# Reading the interface of a minibinder against acetaldehyde dehydrogenase

The starting design is a 65-residue minibinder that rests mainly its second and third helices against acetaldehyde dehydrogenase from Pseudomonadota.

Starting binder: RIHFGEVKDDEQFKNAYLILLKMLEDQGFSKVARWIRKQFRAFRNGKLSFNDFRDVLSMYYKKIQ

Target, possibly one domain of the protein: MSVVTPEKSATTATRVSCTQPSQDLIKKLEGLHGPLLFHQSGGCCDGSSPMCYPRKEFKVGAQDVYMGEIGGQPFYMGRSQFEYWQHTHLIIDVVPGRGSGFSVESPEGVRFLTRSRVFTDAENDELDAQGPPPTGAEHPPV

This is the structural model for those sequences.
Amino acid sequence: MSVVTPEKSATTATRVSCTQPSQDLIKKLEGLHGPLLFHQSGGCCDGSSPMCYPRKEFKVGAQDVYMGEIGGQPFYMGRSQFEYWQHTHLIIDVVPGRGSGFSVESPEGVRFLTRSRVFTDAENDELDAQGPPPTGAEHPPV
Amino acid sequence: RIHFGEVKDDEQFKNAYLILLKMLEDQGFSKVARWIRKQFRAFRNGKLSFNDFRDVLSMYYKKIQ
Repeated sequence: MSVVTPEKSATTATRVSCTQPSQDLIKKLEGLHGPLLFHQSGGCCDGSSPMCYPRKEFKVGAQDVYMGEIGGQPFYMGRSQFEYWQHTHLIIDVVPGRGSGFSVESPEGVRFLTRSRVFTDAENDELDAQGPPPTGAEHPPV
Repeated sequence: RIHFGEVKDDEQFKNAYLILLKMLEDQGFSKVARWIRKQFRAFRNGKLSFNDFRDVLSMYYKKIQ
């Protein structure tokens, strides 16, 4: 850590966010299923959509990466995915279509879609100052 | 337009990599470009597979189009 802060640093850079339609959908799904959890893993094209689970029904891996929250719900990424995606900001959108049968949004006739952009140098500096993101062992879902 | 999955030989692949680095640097993503160069070194040293390195390049290229 190149900057010493005794407490949580002030930050403007985050690793994950969502669009307003996604936020609206997340609120609806929380009403139907209780607290939720997002997990992104998988390859190129399939890795473009996070899974949305009822929080009680999914166990986050000890080495999964806690990316932050979208719509008040925790978002984790598989370690191998993070190693390659770590320099992008993820923007979770929702589009018409059918998601995975294991993801709770699928019956709504939509699917979540990960959009992204590359972090600027300033954003990378801010994230570096925050230190590495926590693992699932360090920040288990509650 | 580069499609990393269709590159057929080492020279074409290296040229595609260099184009990506230039695009990143020209657009002000110098820290990401530096990290991409680290991934290239890892690939050259056998620490990162060709498929994994190719996937990294493809992903970042798509994001800066």

On the binder's second helix, S30 and K31 hydrogen-bond to target D121, and W35 lies against target H87. Binder F29, V32, K63 and I64 gather around target V118, while D52, V56, M59 and Y60 on the third helix meet target Y84 and its neighbours. Every structure and effect on binding described here is computed rather than measured.

## V to N at position 32

Problem: What happens when a small nonpolar side chain on the binder's second helix becomes polar?

Solution: Predicted affinity is far lower. Binder V32 sits against target V118, and with asparagine the model cannot place the binder reliably. Burying an amide against a hydrocarbon is probably costly. The start remains the running best.

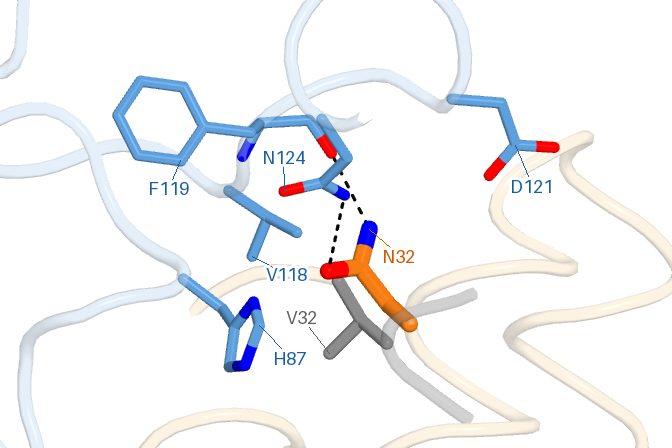
V to N at binder position 32, with the old side chain gray, the new one orange, and target residues including H87, V118 and F119 blue. Throughout, dashed lines are the polar contacts of just the one model drawn; the description keeps to bonds found in a majority of the models.

## K to H at position 31 and W to F at position 35

Problem: How does the binder fare with histidine and phenylalanine here?

Solution: The pair is predicted to be severely damaging. Binder K31 forms a salt bridge with target D125, and W35 covers target H87. The variant has no dependable pose, and neither change can be blamed alone.

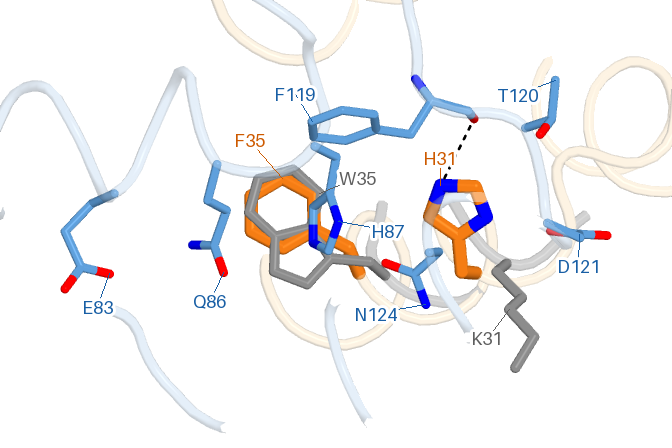
K to H at position 31 and W to F at position 35, near target H87, D121 and N124.

## S to Y at position 30 and Y to F at position 60

Problem: What follows when one position gains a ring and another loses a hydroxyl?

Solution: By the model, this variant is much less likely to bind. Binder S30 hydrogen-bonds to target D121, and Y60 to the backbone of target Y84 and H87. Phenylalanine cannot make tyrosine's hydroxyl bonds, but with two changes and an uncertain pose, the cause stays open.

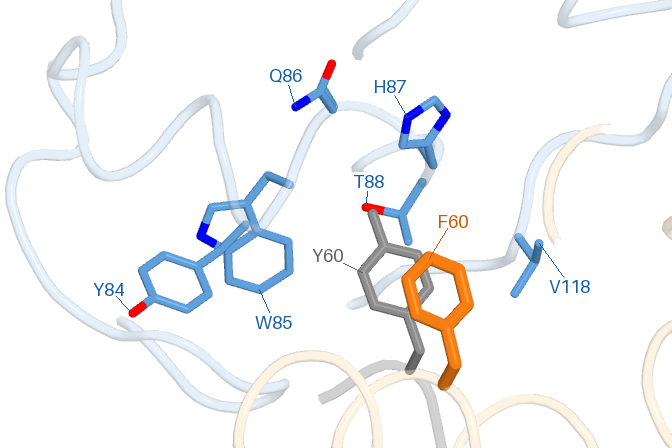
Y to F at position 60, beside target Y84, H87 and T88.

## W to N at position 35

Problem: Can a small amide stand in for tryptophan?

Solution: The change is expected to reduce affinity. Binder W35 offers target H87 a broad aromatic face that asparagine presumably cannot replace, though there is no trustworthy structure of the variant to inspect.

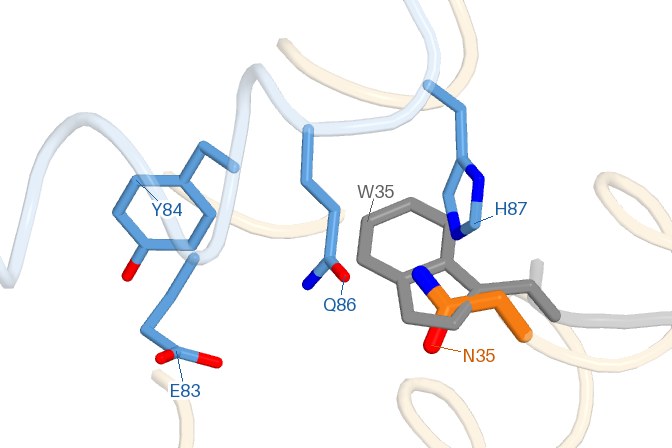
W to N at position 35, with target Y84, Q86 and H87.

## M to H at position 59

Problem: How does a polar ring compare with methionine on the third helix?

Solution: It is predicted to be tolerated. Binder M59 touches target Y84 and W85, whereas H59 touches target W85 and T88 and hydrogen-bonds to the latter. The exchange seems roughly even, so methionine stays.

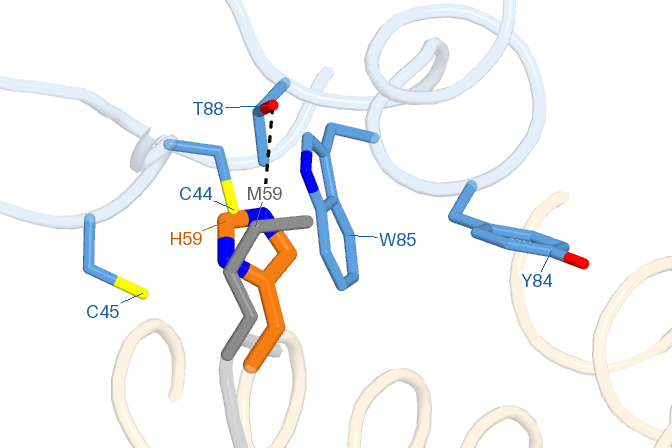
M to H at position 59, among target Y84, W85 and T88.

## K to N at position 31

Problem: What does a shorter, neutral side chain do here?

Solution: Predicted affinity is lower. Binder N31 keeps the backbone hydrogen bond to target D121 and adds contact with target N124, but the salt bridge to target D125 becomes a hydrogen bond. These contacts may be too little to repay the lost charge pair.

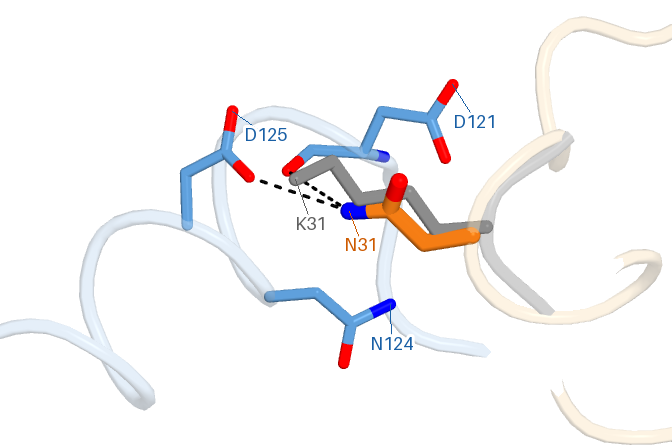
K to N at position 31, facing target D121, N124 and D125.

## K to Y at position 31

Problem: What does an aromatic side chain do at the same place?

Solution: Tyrosine is expected to enhance affinity. Binder Y31 also gives up the salt bridge, but it spreads across target H87, D121, N124 and D128, hydrogen-bonding to D128 while keeping its backbone bond to D121. That broader fit plausibly outweighs the lost charge. This variant becomes the running best.

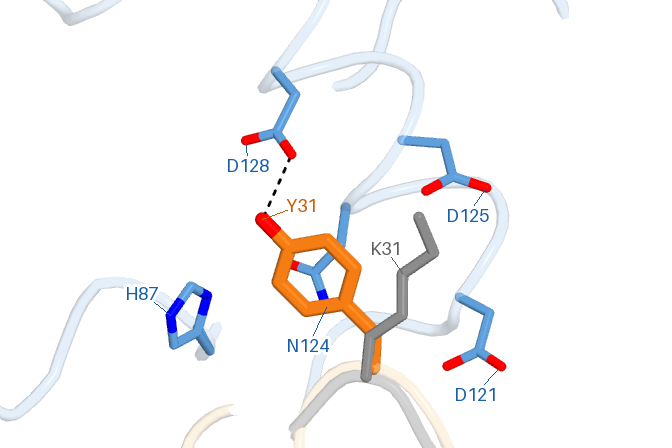
K to Y at position 31, with target H87, D121, N124 and D128.

## M to R at position 59

Problem: With binder Y31 in place, how is a positive charge received at position 59?

Solution: It is predicted to destabilize the complex greatly. Binder M59 leans on target W85 in the running best, while the arginine variant finds no convincing placement. Charge may be hard to accommodate in these particular surroundings.

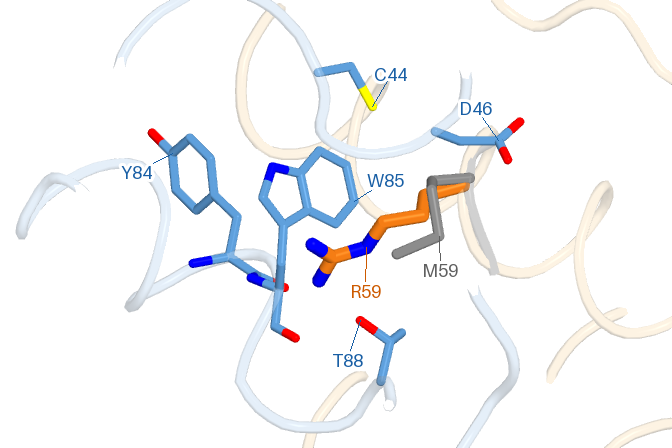
M to R at position 59, laid onto the earlier design's pose near target D46, Y84 and W85.

## K to R at position 62

Problem: Does it matter which positive side chain occupies this third-helix position?

Solution: Arginine makes binding less likely, by the model. Binder K62 forms a salt bridge with target D46, but R62 holds no lasting contact. A new backbone hydrogen bond between binder G28 and target D121 apparently fails to compensate. Keeping a charge need not keep its partner.

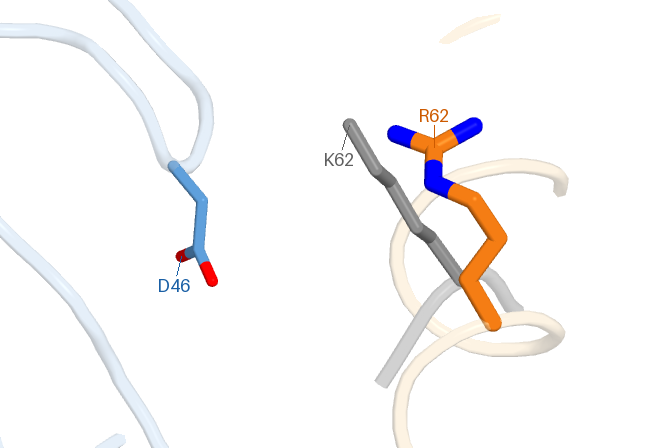
K to R at position 62, with target D46.

## D to Y at position 52 and K to R at position 63

Problem: What comes of enlarging these two third-helix side chains?

Solution: Predicted affinity is about the same. Binder D52 only grazes target Y84, and Y52 only grazes target C44 and Y84. Binder R63 retains lysine's links to target D46, S116 and V118. It adds a hydrogen bond to the S116 backbone, and binder D55 meets target C45, with no evident net benefit. Neither change is kept.

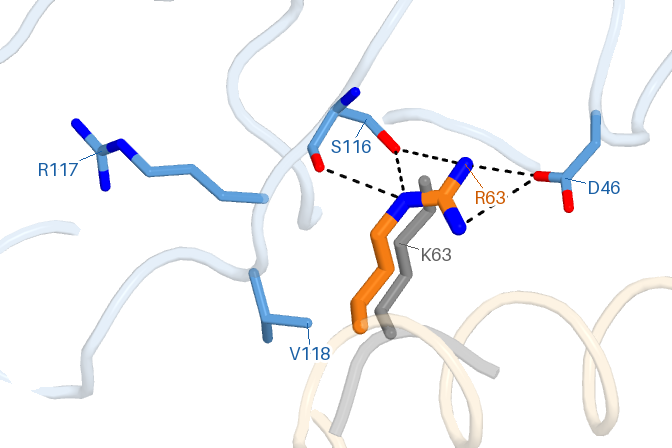
K to R at position 63, beside target D46, S116 and V118.

## D to Y at position 55

Problem: What happens when tyrosine replaces an aspartate that has no steady target partner?

Solution: The change is predicted to stabilize the complex. Binder Y55 reaches target C44 and Y84 and hydrogen-bonds to the C44 backbone. Target Y84 also gains contact with binder M59 while losing binder W35. The ring probably fills space that aspartate leaves open, and Y55 is carried forward.

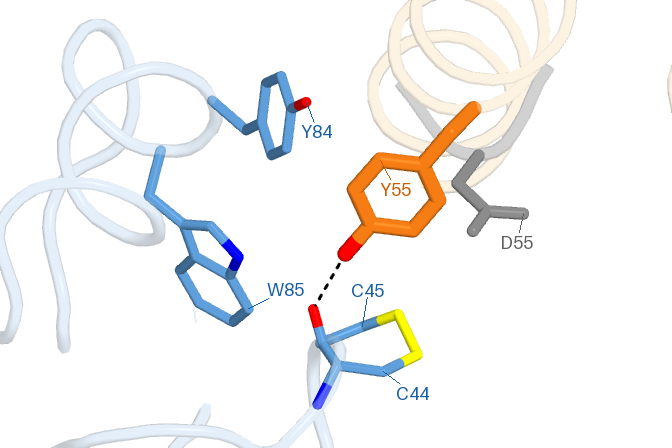
D to Y at position 55, near target C44, Y84 and W85.

## K to A at position 63

Problem: What is the effect of trimming this lysine to a methyl group?

Solution: Predicted affinity is higher. Binder K63 has a salt bridge to target D46 and a hydrogen bond to target S116. Alanine gives these up, nestles against target S116 and R117, and bonds backbone to backbone with target V118. Elsewhere, binder L24 meets target V118 and binder W35 and L48 meet target Y84, although binder Y55 loses its bond to target C44. A smaller residue may let the surfaces settle closer. The running best now includes A63.

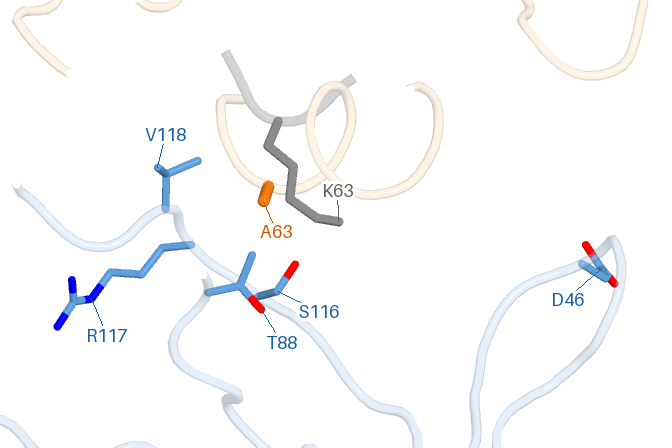
K to A at position 63, with target D46, S116, R117 and V118.

## M to R at position 59, alongside Y55 and A63

Problem: How does arginine fare with these binder neighbours?

Solution: Here it is predicted to be tolerated. Binder R59 keeps methionine's contact with target W85 but loses target Y84, and binder Y55 loses a hydrogen bond to the backbone of target G43. The contacts do not explain the milder result, but the contrast suggests that arginine's cost depends on its surroundings. Methionine stays.

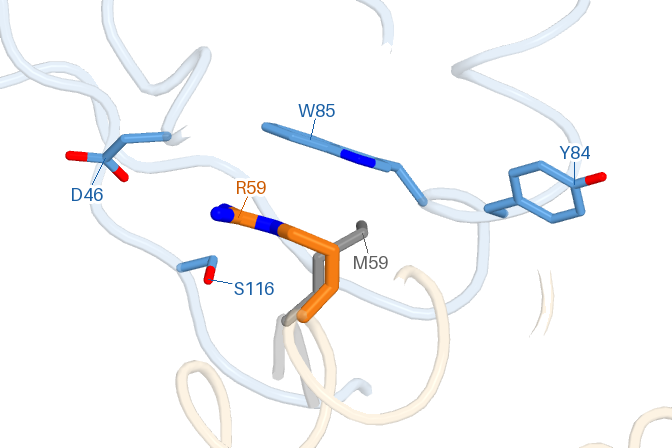
M to R at position 59, among target D46, Y84, W85 and S116.

## L to E at position 48 and M to F at position 59

Problem: What results from an acid in the binder's loop and a ring on its third helix?

Solution: Together they are expected to reduce affinity. Binder L48 rests on target Y84, which E48 scarcely reaches. Binder F59 keeps target W85 but trades target Y84 for T88. Thinner coverage of Y84 is a plausible cause, to which either change could contribute.

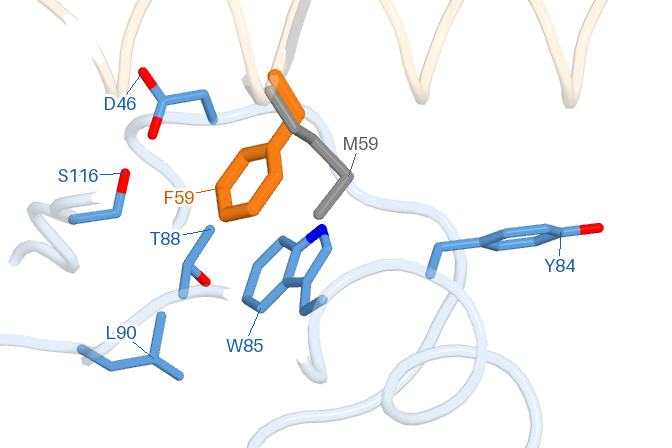
M to F at position 59, near target Y84, W85 and T88.

## Y to T at position 31 and W to N at position 35

Problem: How do small polar residues compare with these second-helix aromatics?

Solution: Predicted affinity falls sharply. Binder T31 keeps the backbone bond to target D121 and contact with target N124, but loses target H87 and D128. Binder N35 still touches target H87, without tryptophan's hydrogen bond to it or contact with target Y84. Binder Y55 also loses links to target G43, Q81 and Y84, suggesting that the pair loosens the wider interface.

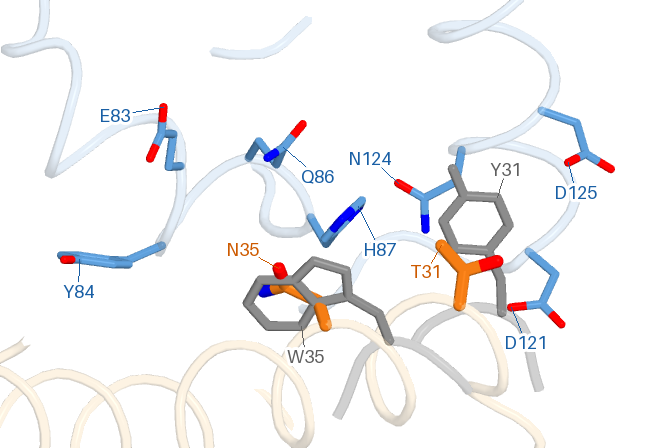
Y to T at position 31 and W to N at position 35, with target Y84, H87, D121 and N124.

## Y to Q at position 60

Problem: Can another hydrogen-bonding side chain take this tyrosine's place?

Solution: Glutamine is predicted to be damaging. Binder Y60 bonds to the backbone of target Y84 and H87 and lies on target H87 and T88, whereas Q60 offers a hydrogen bond to T88. Binder A63 gains packing against target V118, but binder L24 loses it, and binder W35 and L48 leave target Y84. The ring may help seat the surrounding interface.

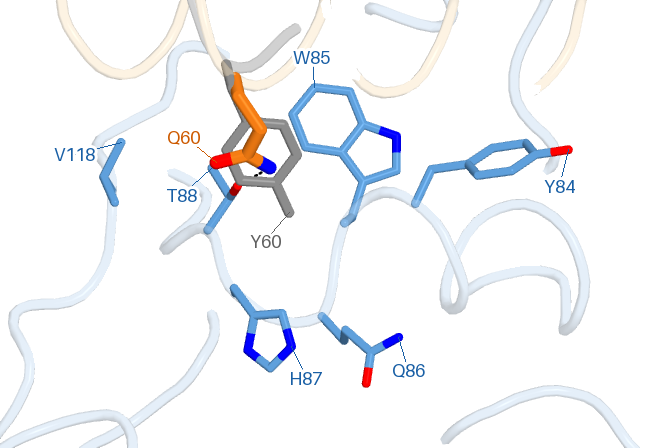
Y to Q at position 60, beside target Y84, H87 and T88.

## S to L at position 30 and M to I at position 59

Problem: What do branched nonpolar side chains do at these two sites?

Solution: The pair is predicted to be advantageous. Binder L30 keeps the backbone bond to target D121, and I59 keeps target Y84 and W85. The gains appear elsewhere, as binder V32 meets target H87 and binder Y55 presses against target Q81 and W85. A subtle reseating may be responsible, though neither change can be credited alone. Both are carried forward.

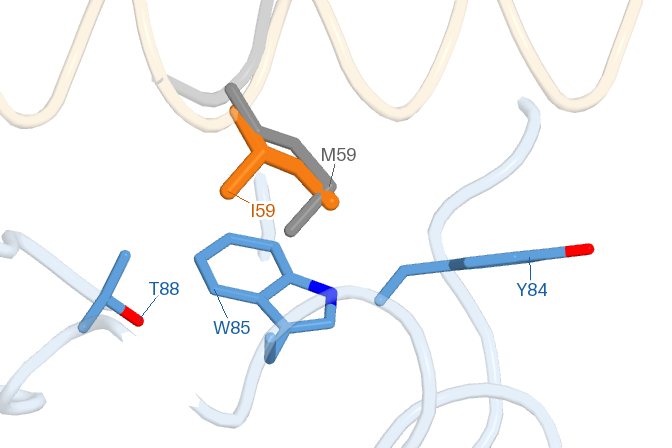
M to I at position 59, with target Y84, W85 and T88.

## L to F at position 48

Problem: How does an aromatic ring compare with leucine in the loop?

Solution: Predicted affinity is essentially unchanged. Either residue contacts target Y84, and with phenylalanine binder Y55 loses its packing against target Q81 and W85. The extra bulk seems to add nothing, so leucine stays.

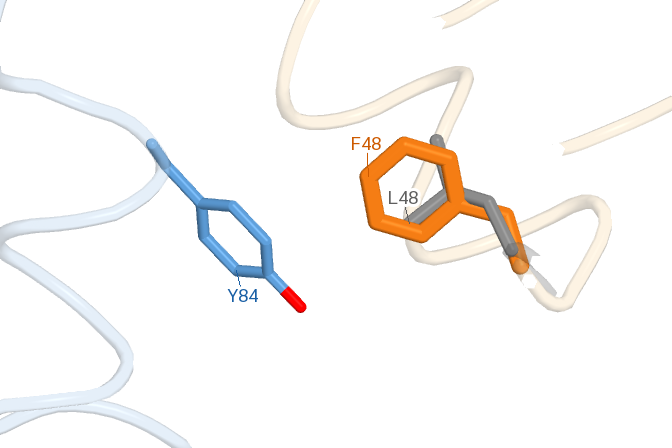
L to F at position 48, next to target Y84.

## The final design and what the target wants

The overall best design is: RIHFGEVKDDEQFKNAYLILLKMLEDQGFLYVARWIRKQFRAFRNGKLSFNDFRYVLSIYYKAIQ

It carries S to L at position 30, K to Y at position 31, D to Y at position 55, M to I at position 59 and K to A at position 63. Its predicted affinity is far higher than the start's, and its interface is modelled with confidence.

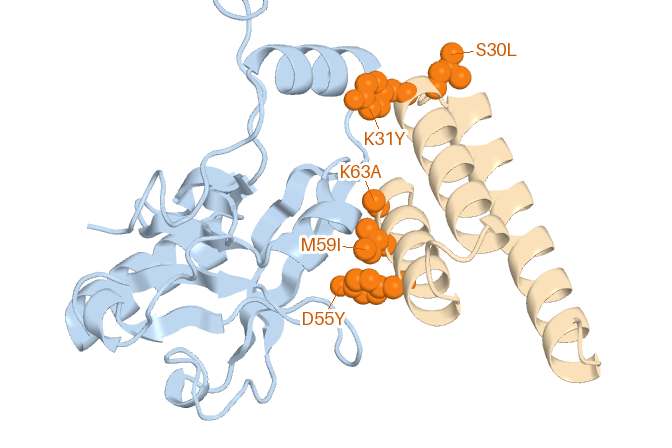
The whole final complex, with the target pale blue, the binder pale orange and side chains that differ from the start as orange spheres.

The predictions favor aromatic side chains that combine packing with hydrogen bonds. Binder Y31 spans target H87 and the helix running from D121 to D128, binder Y55 lies between target G43, Q81, Y84 and W85, and binder Y60 holds the target backbone at Y84 and H87. Binder W35 adds a broad face against those last two residues.

Around these rings, the predictions favor nonpolar contact: binder V32 against target V118, leucine or phenylalanine at binder position 48 against target Y84, and binder I59, tested only together with L30, against target Y84 and W85. Binder L24, F29 and I64 also surround target V118, though no variant tests them. At binder position 63, small alanine is preferred even at the cost of a salt bridge, while position 62 does better with lysine than arginine.

The predictions argue against an amide at binder position 32 and against small polar replacements for the rings at 31, 35 and 60. Arginine at position 59 is at best neutral and, depending on its neighbours, is predicted to be severely damaging.